# An antibody Fv against a stress responsive A/B barrel domain

This site on the stress responsive A/B barrel domain from Bacteroidia posed a mixed chemical problem. An acidic loop lay near lysines and an alanine-rich stretch, so a binder had to accommodate both signs of charge, exposed backbone and small nonpolar surfaces. All structures and changes in binding described here were computed, and none was measured.

Target sequence: MIKHLVLFKLKAFATEAAKTAKLNEIKKSLEALPATIKVIKSLEVGINVNPDEDYDIALSVEVETMDDLEIYAKHPDHVACGAILRAVMQSRACVDYLI

Starting Fv: VH: QVQLVESGGGVVQPGRSLRLSCAASGFTVSDYNMHWVRQAPGKGLEWVAVIVQESSEKYYADSVKGRFTISRDNSKNTLYLQMNSLRAEDTAVYYCARALQDKRNQVVGFEIWGQGTMVTVSS VL: DIQMTQSPSTLSASVGDRVTITCRASQSVGSSLAWYQQKPGKAPKLLIYKGSTLQSGVPLRFSGSGSGTEFTLTISSLQPDDFATYYCQQAYEGLTFGQGTKVEIK

The predicted pose of the binder on its target:
């Protein structure tokens, strides 16, 4: 089993409300993926509640193998989520590890 | 030393144009959301415009939309407000302000202010 | 637009008094509220942001509380330097200021 753990930091927004709306849009889009991407064994999206930490949102995905992770990454629905994120993302960090 | 200095205020007739400048020192203007805020004589503070950090995104108060343009020249480290079709109600002291932003780039207030420049629109 | 209403509009007080200023938002702004001090002929000075966080260099006699639609600025023991006009500002959607509260010497 592979854990795919990704942190995203968004770029600046004009208002908190605009940023919150974008974060909720991203969360909803990512949470829809298990319905169409069958290699996903579990998925969780968390929005940061700690004002002292600088990443905005966490994605945790479990798949069986690294080959399944590639199927996930190349899936059209995942690619669509990536486009939403790239439009507003400042930085990304990722670790893939065995569980 | 962090500083903002406005200039370009003056007395103009209604319908004319004026450009305000805000020279920044001690920091890079493109690293922050930069704002214009105005205060009519004897009145409160009114937000006017923002230009977003590292971006060409701009937003305006409804009272100035279509008449005012905020801009930034990164080579001169300077913020501008182009004010067209000026009206008597635009009479105010105009401040430039640097946003205070938390670690997640969230605007939480205005940390650094210039001294202001007076614009009087009068026949 | 989110409307910000301050009360009172004017307040007379003596040195040493506890001063309380309130700010009401027309809809919830969470904790995204700042307080400013402004003296005549000067630019505003940020005192408090995120409802209760004190800006660096601001005296500890200043404090902020509240969330949602109701916020309070308190000066625990008024000093001569504190006679000024105070503004609240929401930073949630748009950037709307309250109309101001003038604190005058009694």
């Amino acid at each position: 089993m592979i854990k795919h753990l990704v942190l995203f930091k968004l770029k600046a927004f004009a208002t908190e409300a605009a940023k919150t709306a974008k974060l909720n849009e991203i969360k909803k889009s990512l949470e829809a993926l298990p319905a169409t991407i069958k290699v996903i064994k579990s998925l969780e999206v968390g929005i940061n509640v700690n004002p002292d930490e600088d990443y905005d949102i966490a994605l945790s995905v479990e798949v069986e193998t690294m080959d399944d992770l590639e199927i996930y990454a190349k899936h059209p629905d995942h690619v669509a989520c990536g486009a939403i994120l790239r439009a507003v993302m400042q930085s990304r960090a990722c670790v893939d590890y065995l569980i | 030393q962090v500083q903002l200095v406005e200039s370009g205020g003056g007395v103009v007739q209604p319908g004319r144009s004026l450009r305000l400048s805000c020279a920044a020192s001690g920091f890079t203007v493109s690293d922050y959301n930069m704002h214009w805020v105005r205060q009519a004589p004897g009145k409160g503070l009114e937000w006017v415009a923002v230009i977003v950090q590292e971006s060409s995104e701009k937003y305006y108060a409804d009272s100035v939309k279509g008449r005012f343009t905020i801009s930034r020249d990164n080579s001169k480290n300077t913020l501008y407000l182009q004010m067209n079709s000026l009206r008597a109600e635009d009479t105010a002291v105009y401040y430039c302000a640097r946003a205070l932003q938390d670690k997640r780039n969230q605007v939480v207030g205005f940390e650094i202010w210039g001294q202001g420049t007076m614009v009087t629109v009068s026949s | 637009d989110i409307q910000m209403t301050q009360s009172p509009s004017t307040l007379s007080a003596s040195v040493g008094d506890r001063v309380t200023i309130t700010c009401r938002a027309s809809q919830s702004v969470g904790s995204s509220l700042a307080w400013y001090q402004q003296k005549p002929g000067k630019a505003p000075k940020l005192l408090i942001y995120k409802g209760s966080t004190l800006q660096s260099g601001v005296p500890l006699r200043f404090s902020g509380s509240g969330s949602g639609t109701e916020f309070t600025l308190t000066i625990s023991s008024l000093q001569p330097d504190d006679f000024a006009t105070y503004y609240c500002q929401q930073a949630y959607e748009g950037l709307t200021f309250g109309q101001g509260t003038k604190v005058e010497i009694k």

Numbering is sequential along each chain rather than by an antibody scheme. Binder residues are marked VH or VL, and unmarked residues belong to the target. Each variant was made from, and compared with, the best design so far, called the parent.

In the starting model, CDR-H3 reached the target's acidic stretch from D52 to D56. CDR-H1 and CDR-H2 met A12 to A14, while VL met E16 and A17 at the start of a helix.

## The helix start and the acidic loop

Swapping E to I at position 93 of VL left predicted binding about the same, and the parent stayed. Both side chains rested against target A17, so the larger nonpolar surface apparently added little. A new backbone hydrogen bond between VL A91 and target E16 brought no evident benefit.

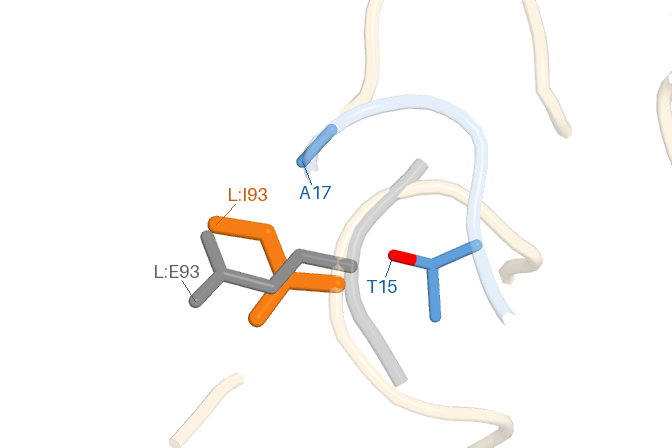
VL E to I at position 93, with the old side chain gray, the new one orange, and target T15 and A17 blue. These views use one predicted model apiece and draw its polar contacts as dashes; a bond that most other predictions lack is treated as absent in the text.

With R to H at position 104 of VH, predicted affinity decreased. The arginine had hydrogen-bonded to the backbone of target N48 and lain against N48, E53, D54 and D56, while its own backbone bonded to K19. The histidine variant could not be placed reliably. A short, mostly neutral ring probably suited this acidic patch less than a long cation did.

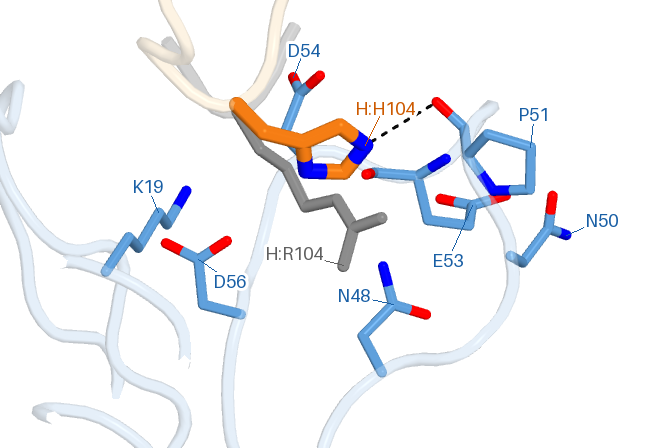
VH R to H at position 104, near target K19, N48, E53, D54 and D56.

One variant combined three VH swaps, V to Y at position 50, K to N at position 103 and R to Y at position 104, and its modelled interaction was much weaker. VH V50 had only grazed target A14, whereas VH K103 had hydrogen-bonded to K9 and D52. No trustworthy pose emerged. Removing two positive charges beside the acidic loop was a plausible cause, though added bulk at position 50 could have contributed.

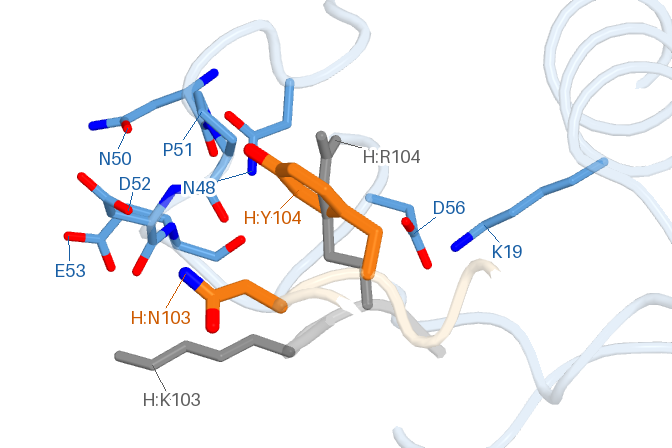
VH R to Y at position 104 and K to N at position 103, laid onto the parent's pose near target N48, D52, E53 and D56.

In VL, S to R at position 32 together with E to P at position 93 made predicted binding much weaker. The serine had hydrogen-bonded to target E16, and the glutamate had touched A17. The variant's placement was uncertain. Arginine may have crowded the helix, or proline may have distorted CDR-L3.

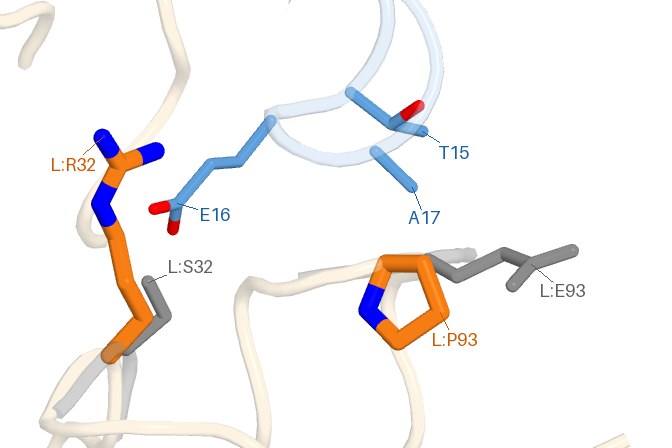
VL E to P at position 93 and S to R at position 32, laid onto the parent's pose near target T15, E16 and A17.

## Along the target from K9 to K19

Predicted affinity held roughly steady with V to I at position 52 and Q to L at position 106, both in VH. Isoleucine kept the valine's contact with target A14 but lost A12, while leucine kept the glutamine's contact with E16 and added K19. VH R104 slipped away from E53. Gains and losses may have cancelled, and neither swap was kept.

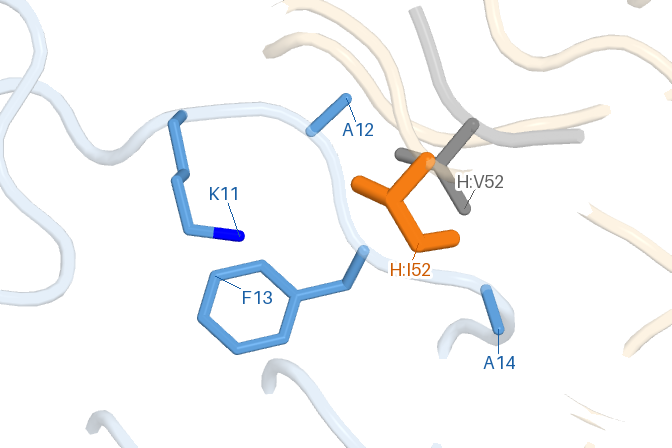
VH V to I at position 52, beside target K11, A12, F13 and A14.

Changing A to L at position 91 of VL made predicted binding stronger, and this variant became the parent. Alanine had only brushed target E16, and leucine merely brushed T15 and E16. Nearby, however, VL L95 now settled against T15, suggesting that the added bulk worked indirectly by supporting CDR-L3.

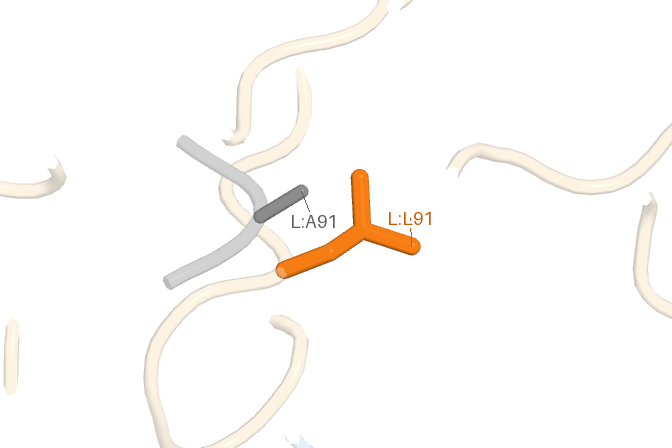
VL A to L at position 91, with no target residue close enough to be drawn.

The next variant carried N to R at position 105 of VH, with L to I at position 91 and L to S at position 95 of VL. Predicted affinity decreased. The asparagine had hydrogen-bonded to target Q90 and the L10 backbone. Arginine kept the L10 bond, lost Q90, bonded to the D54 backbone and formed a salt bridge with D56, but it also brought positive charge close to K9 and K19. VH K103 lost its hydrogen bonds to K9 and D52, and both VL positions lost touch with T15. Repulsion or lost packing could each have been responsible.

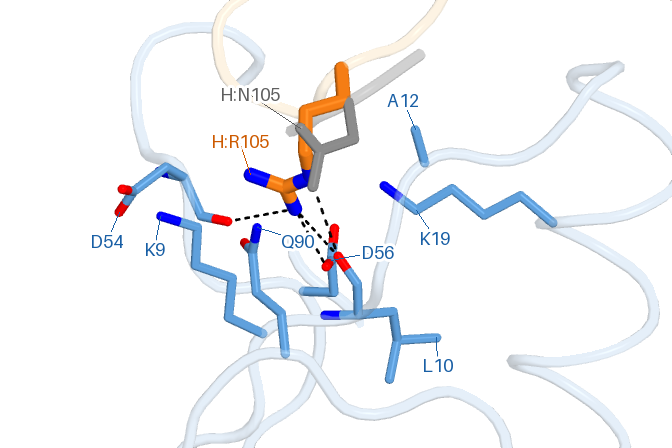
VH N to R at position 105, among target K9, L10, K19, D54, D56 and Q90.

The modelled interaction got weaker with Q to L at position 53 of VH. Either residue sat against target A12, and VH R104 even gained a salt bridge to D56, so the contacts did not explain the loss.

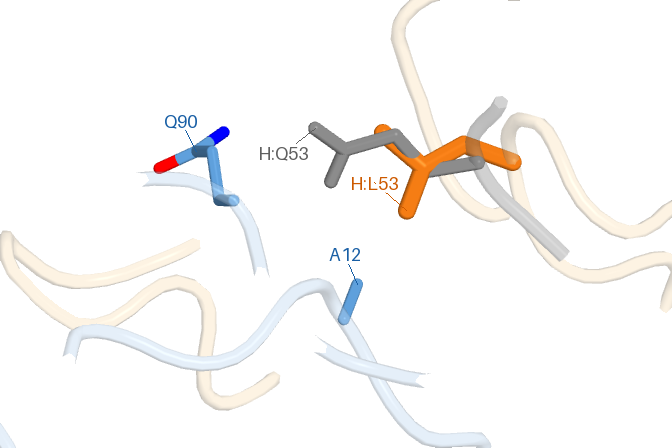
VH Q to L at position 53, beside target A12 and Q90.

## CDR-L3 and the VH loops

Swapping Y to F at position 92 of VL made little difference to predicted affinity and was not carried forward. Both rings lay against target E16 and A17, and the backbone-to-backbone hydrogen bonds to those residues persisted. The hydroxyl therefore seemed dispensable.

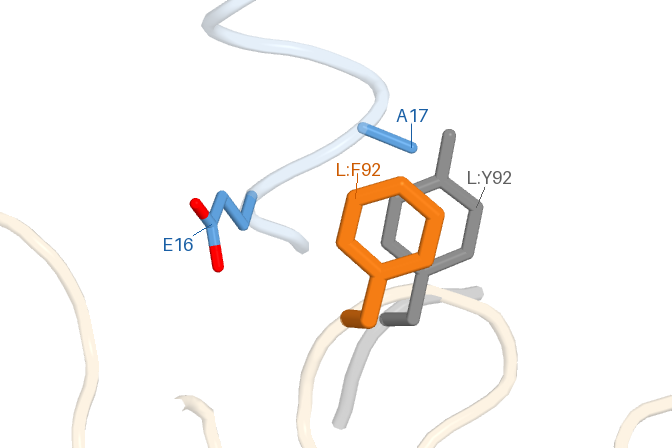
VL Y to F at position 92, beside target E16 and A17.

After L to S at position 91 of VL, predicted binding was weaker. Serine skimmed target T15 and E16 as leucine had, but VL L95 lost its contact with T15. This mirrored the earlier change from alanine and supported the idea that leucine helped to position its neighbour.

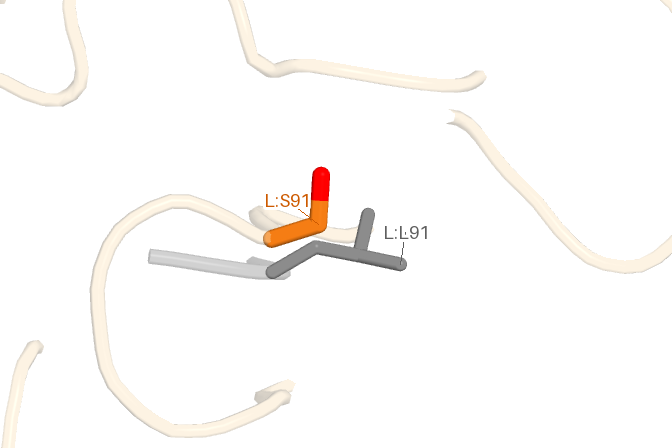
VL L to S at position 91, with no target residue near enough to be shown.

With R to F at position 104 of VH, predicted affinity decreased sharply. The variant had no dependable pose to compare with the arginine's contacts along the acidic loop. Phenylalanine offers neither charge nor side-chain hydrogen bonds, so bulk alone seemed a poor substitute.

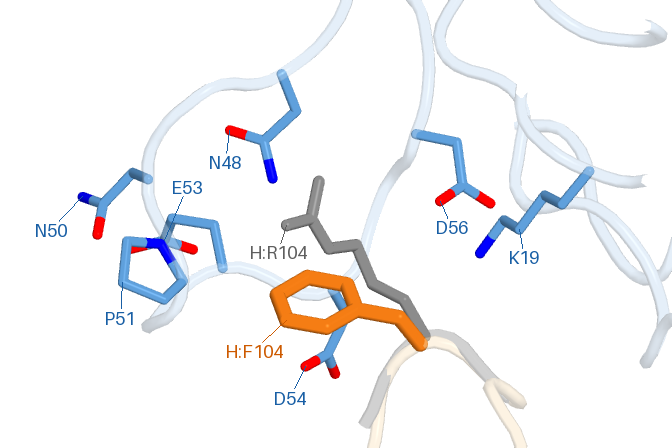
VH R to F at position 104, near target K19, N48, E53, D54 and D56.

Pairing V to T at position 52 of VH with L to G at position 95 of VL weakened the modelled interaction. Threonine preserved the valine's contact with target A14, but glycine gave up the leucine's packing on T15. That loss was a likely contributor, although the swaps were not separated. A salt bridge from VH R104 to D56 appeared without rescuing the variant.

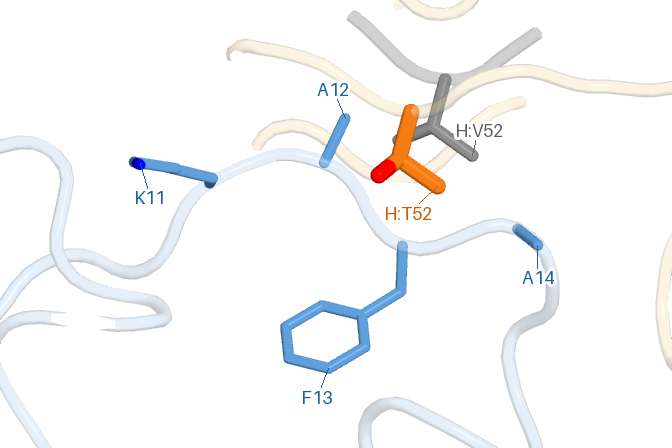
VH V to T at position 52, beside target K11, A12, F13 and A14.

Pairing K to R at position 103 of VH with L to F at position 95 of VL strengthened the modelled interaction, and both swaps entered the parent. Arginine kept the lysine's hydrogen bonds to target K9 and D52 and turned a simple contact with D54 into a salt bridge. Phenylalanine maintained the packing on T15. VH R104 gained the D56 salt bridge, while VH N105 let go of L10 and K11. Guanidinium pairs well with carboxylates, and a ring might cover T15 better, but neither swap could be credited alone.

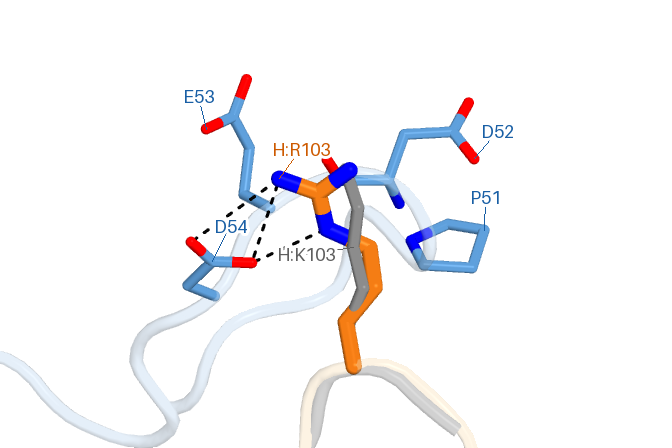
VH K to R at position 103, beside target P51, D52, E53 and D54.

## Around target A12 to A17

Predicted affinity increased when Q to L at position 106 of VH was combined with S to N at position 32 and E to K at position 93 of VL. This variant became the parent. The contacts did not reveal why, since each position kept its partner: VH L106 lay against target E16, VL N32 hydrogen-bonded to it, and VL K93 touched A17. A more positive binder may have suited the acidic site, but no swap was isolated.

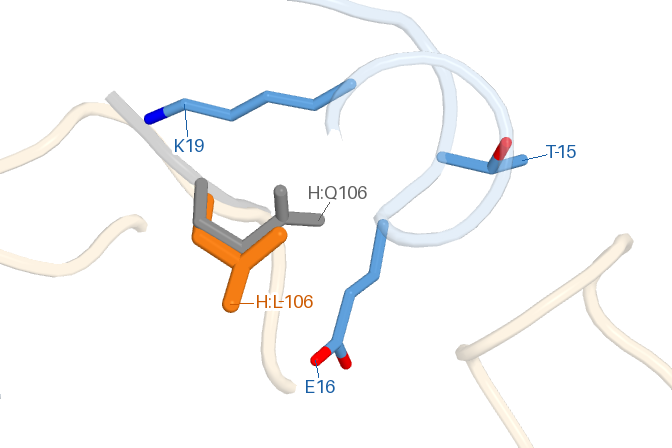
VH Q to L at position 106, near target T15, E16 and K19.

Changing K to G at position 93 of VL left predicted binding essentially unchanged, and the parent kept its lysine. Packing against target A17 gave way to glancing contact with T15 and A17. Like the earlier isoleucine, this suggested that neither charge nor bulk mattered much here.

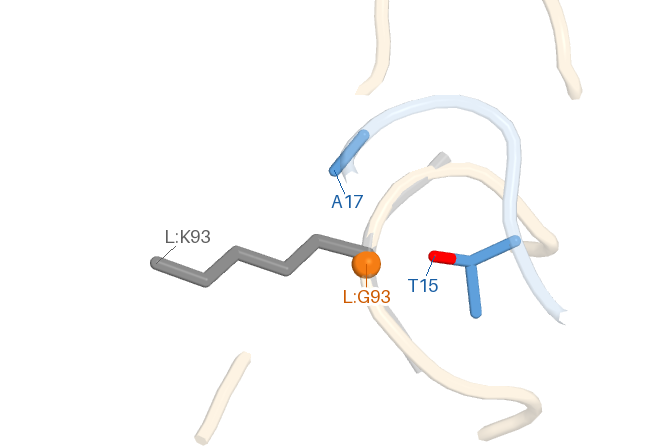
VL K to G at position 93, beside target T15 and A17.

In VH, Q to K at position 53 with V to P at position 107 gave weaker predicted binding. Lysine still met target A12, and proline skimmed F13 and A14 as valine had, along with T15. VH R104 lost its packing on N48 and D56 and its hydrogen bond to the E53 backbone, although it gained P51 and VH N105 regained L10. Proline may have reshaped CDR-H3, but position 53 had already proved sensitive by itself.

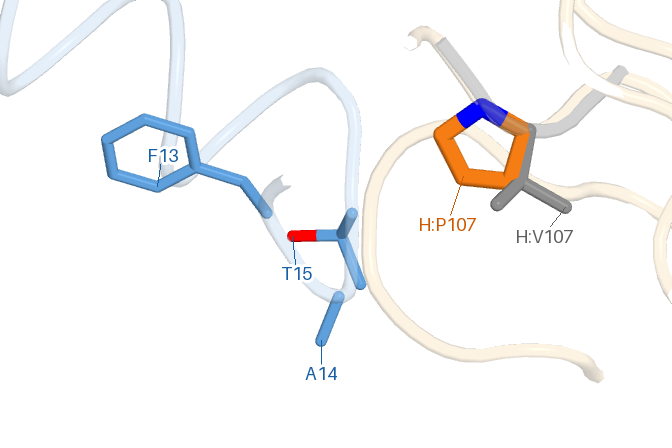
VH V to P at position 107, beside target F13, A14 and T15.

## The whole interface

The best design carried VH R103 and L106 with VL N32, L91, K93 and F95. Its predicted binding was much stronger than that of the starting Fv, and its interface was modelled with moderate confidence.

Final Fv: VH: QVQLVESGGGVVQPGRSLRLSCAASGFTVSDYNMHWVRQAPGKGLEWVAVIVQESSEKYYADSVKGRFTISRDNSKNTLYLQMNSLRAEDTAVYYCARALQDRRNLVVGFEIWGQGTMVTVSS VL: DIQMTQSPSTLSASVGDRVTITCRASQSVGSNLAWYQQKPGKAPKLLIYKGSTLQSGVPLRFSGSGSGTEFTLTISSLQPDDFATYYCQQLYKGFTFGQGTKVEIK

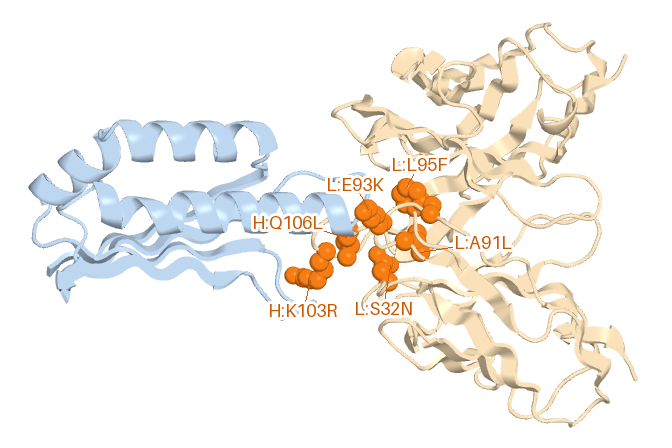
The final complex, with the target pale blue, the binder pale orange, and side chains that differ from the start as orange spheres.

The predictions favored long cations facing the acidic loop. Arginine at VH 104 was the clearest preference, and arginine at VH 103 belonged to an improving pair. Positive charge did not help everywhere: the variant with arginine at VH 105, near target K9 and K19, fared worse despite a new salt bridge.

Near the helix, the models favored leucine at VL 91, apparently supporting a large nonpolar side chain at VL 95 against target T15. Target E16 was served by serine or asparagine at VL 32 and by the backbone and ring of tyrosine or phenylalanine at VL 92, while VL 93 was fairly tolerant. Along target A12 to A14, the best design retained VH N33 for a hydrogen bond to the F13 backbone, and VH V52, Q53 and Y59 for packing.

The predictions argued against rings at VH 104, leucine at VH 53 and small residues at VL 91. Less certainly, because the swaps came in combination, they discouraged shrinking VL 95, arginine at VL 32, and proline at VL 93 or VH 107.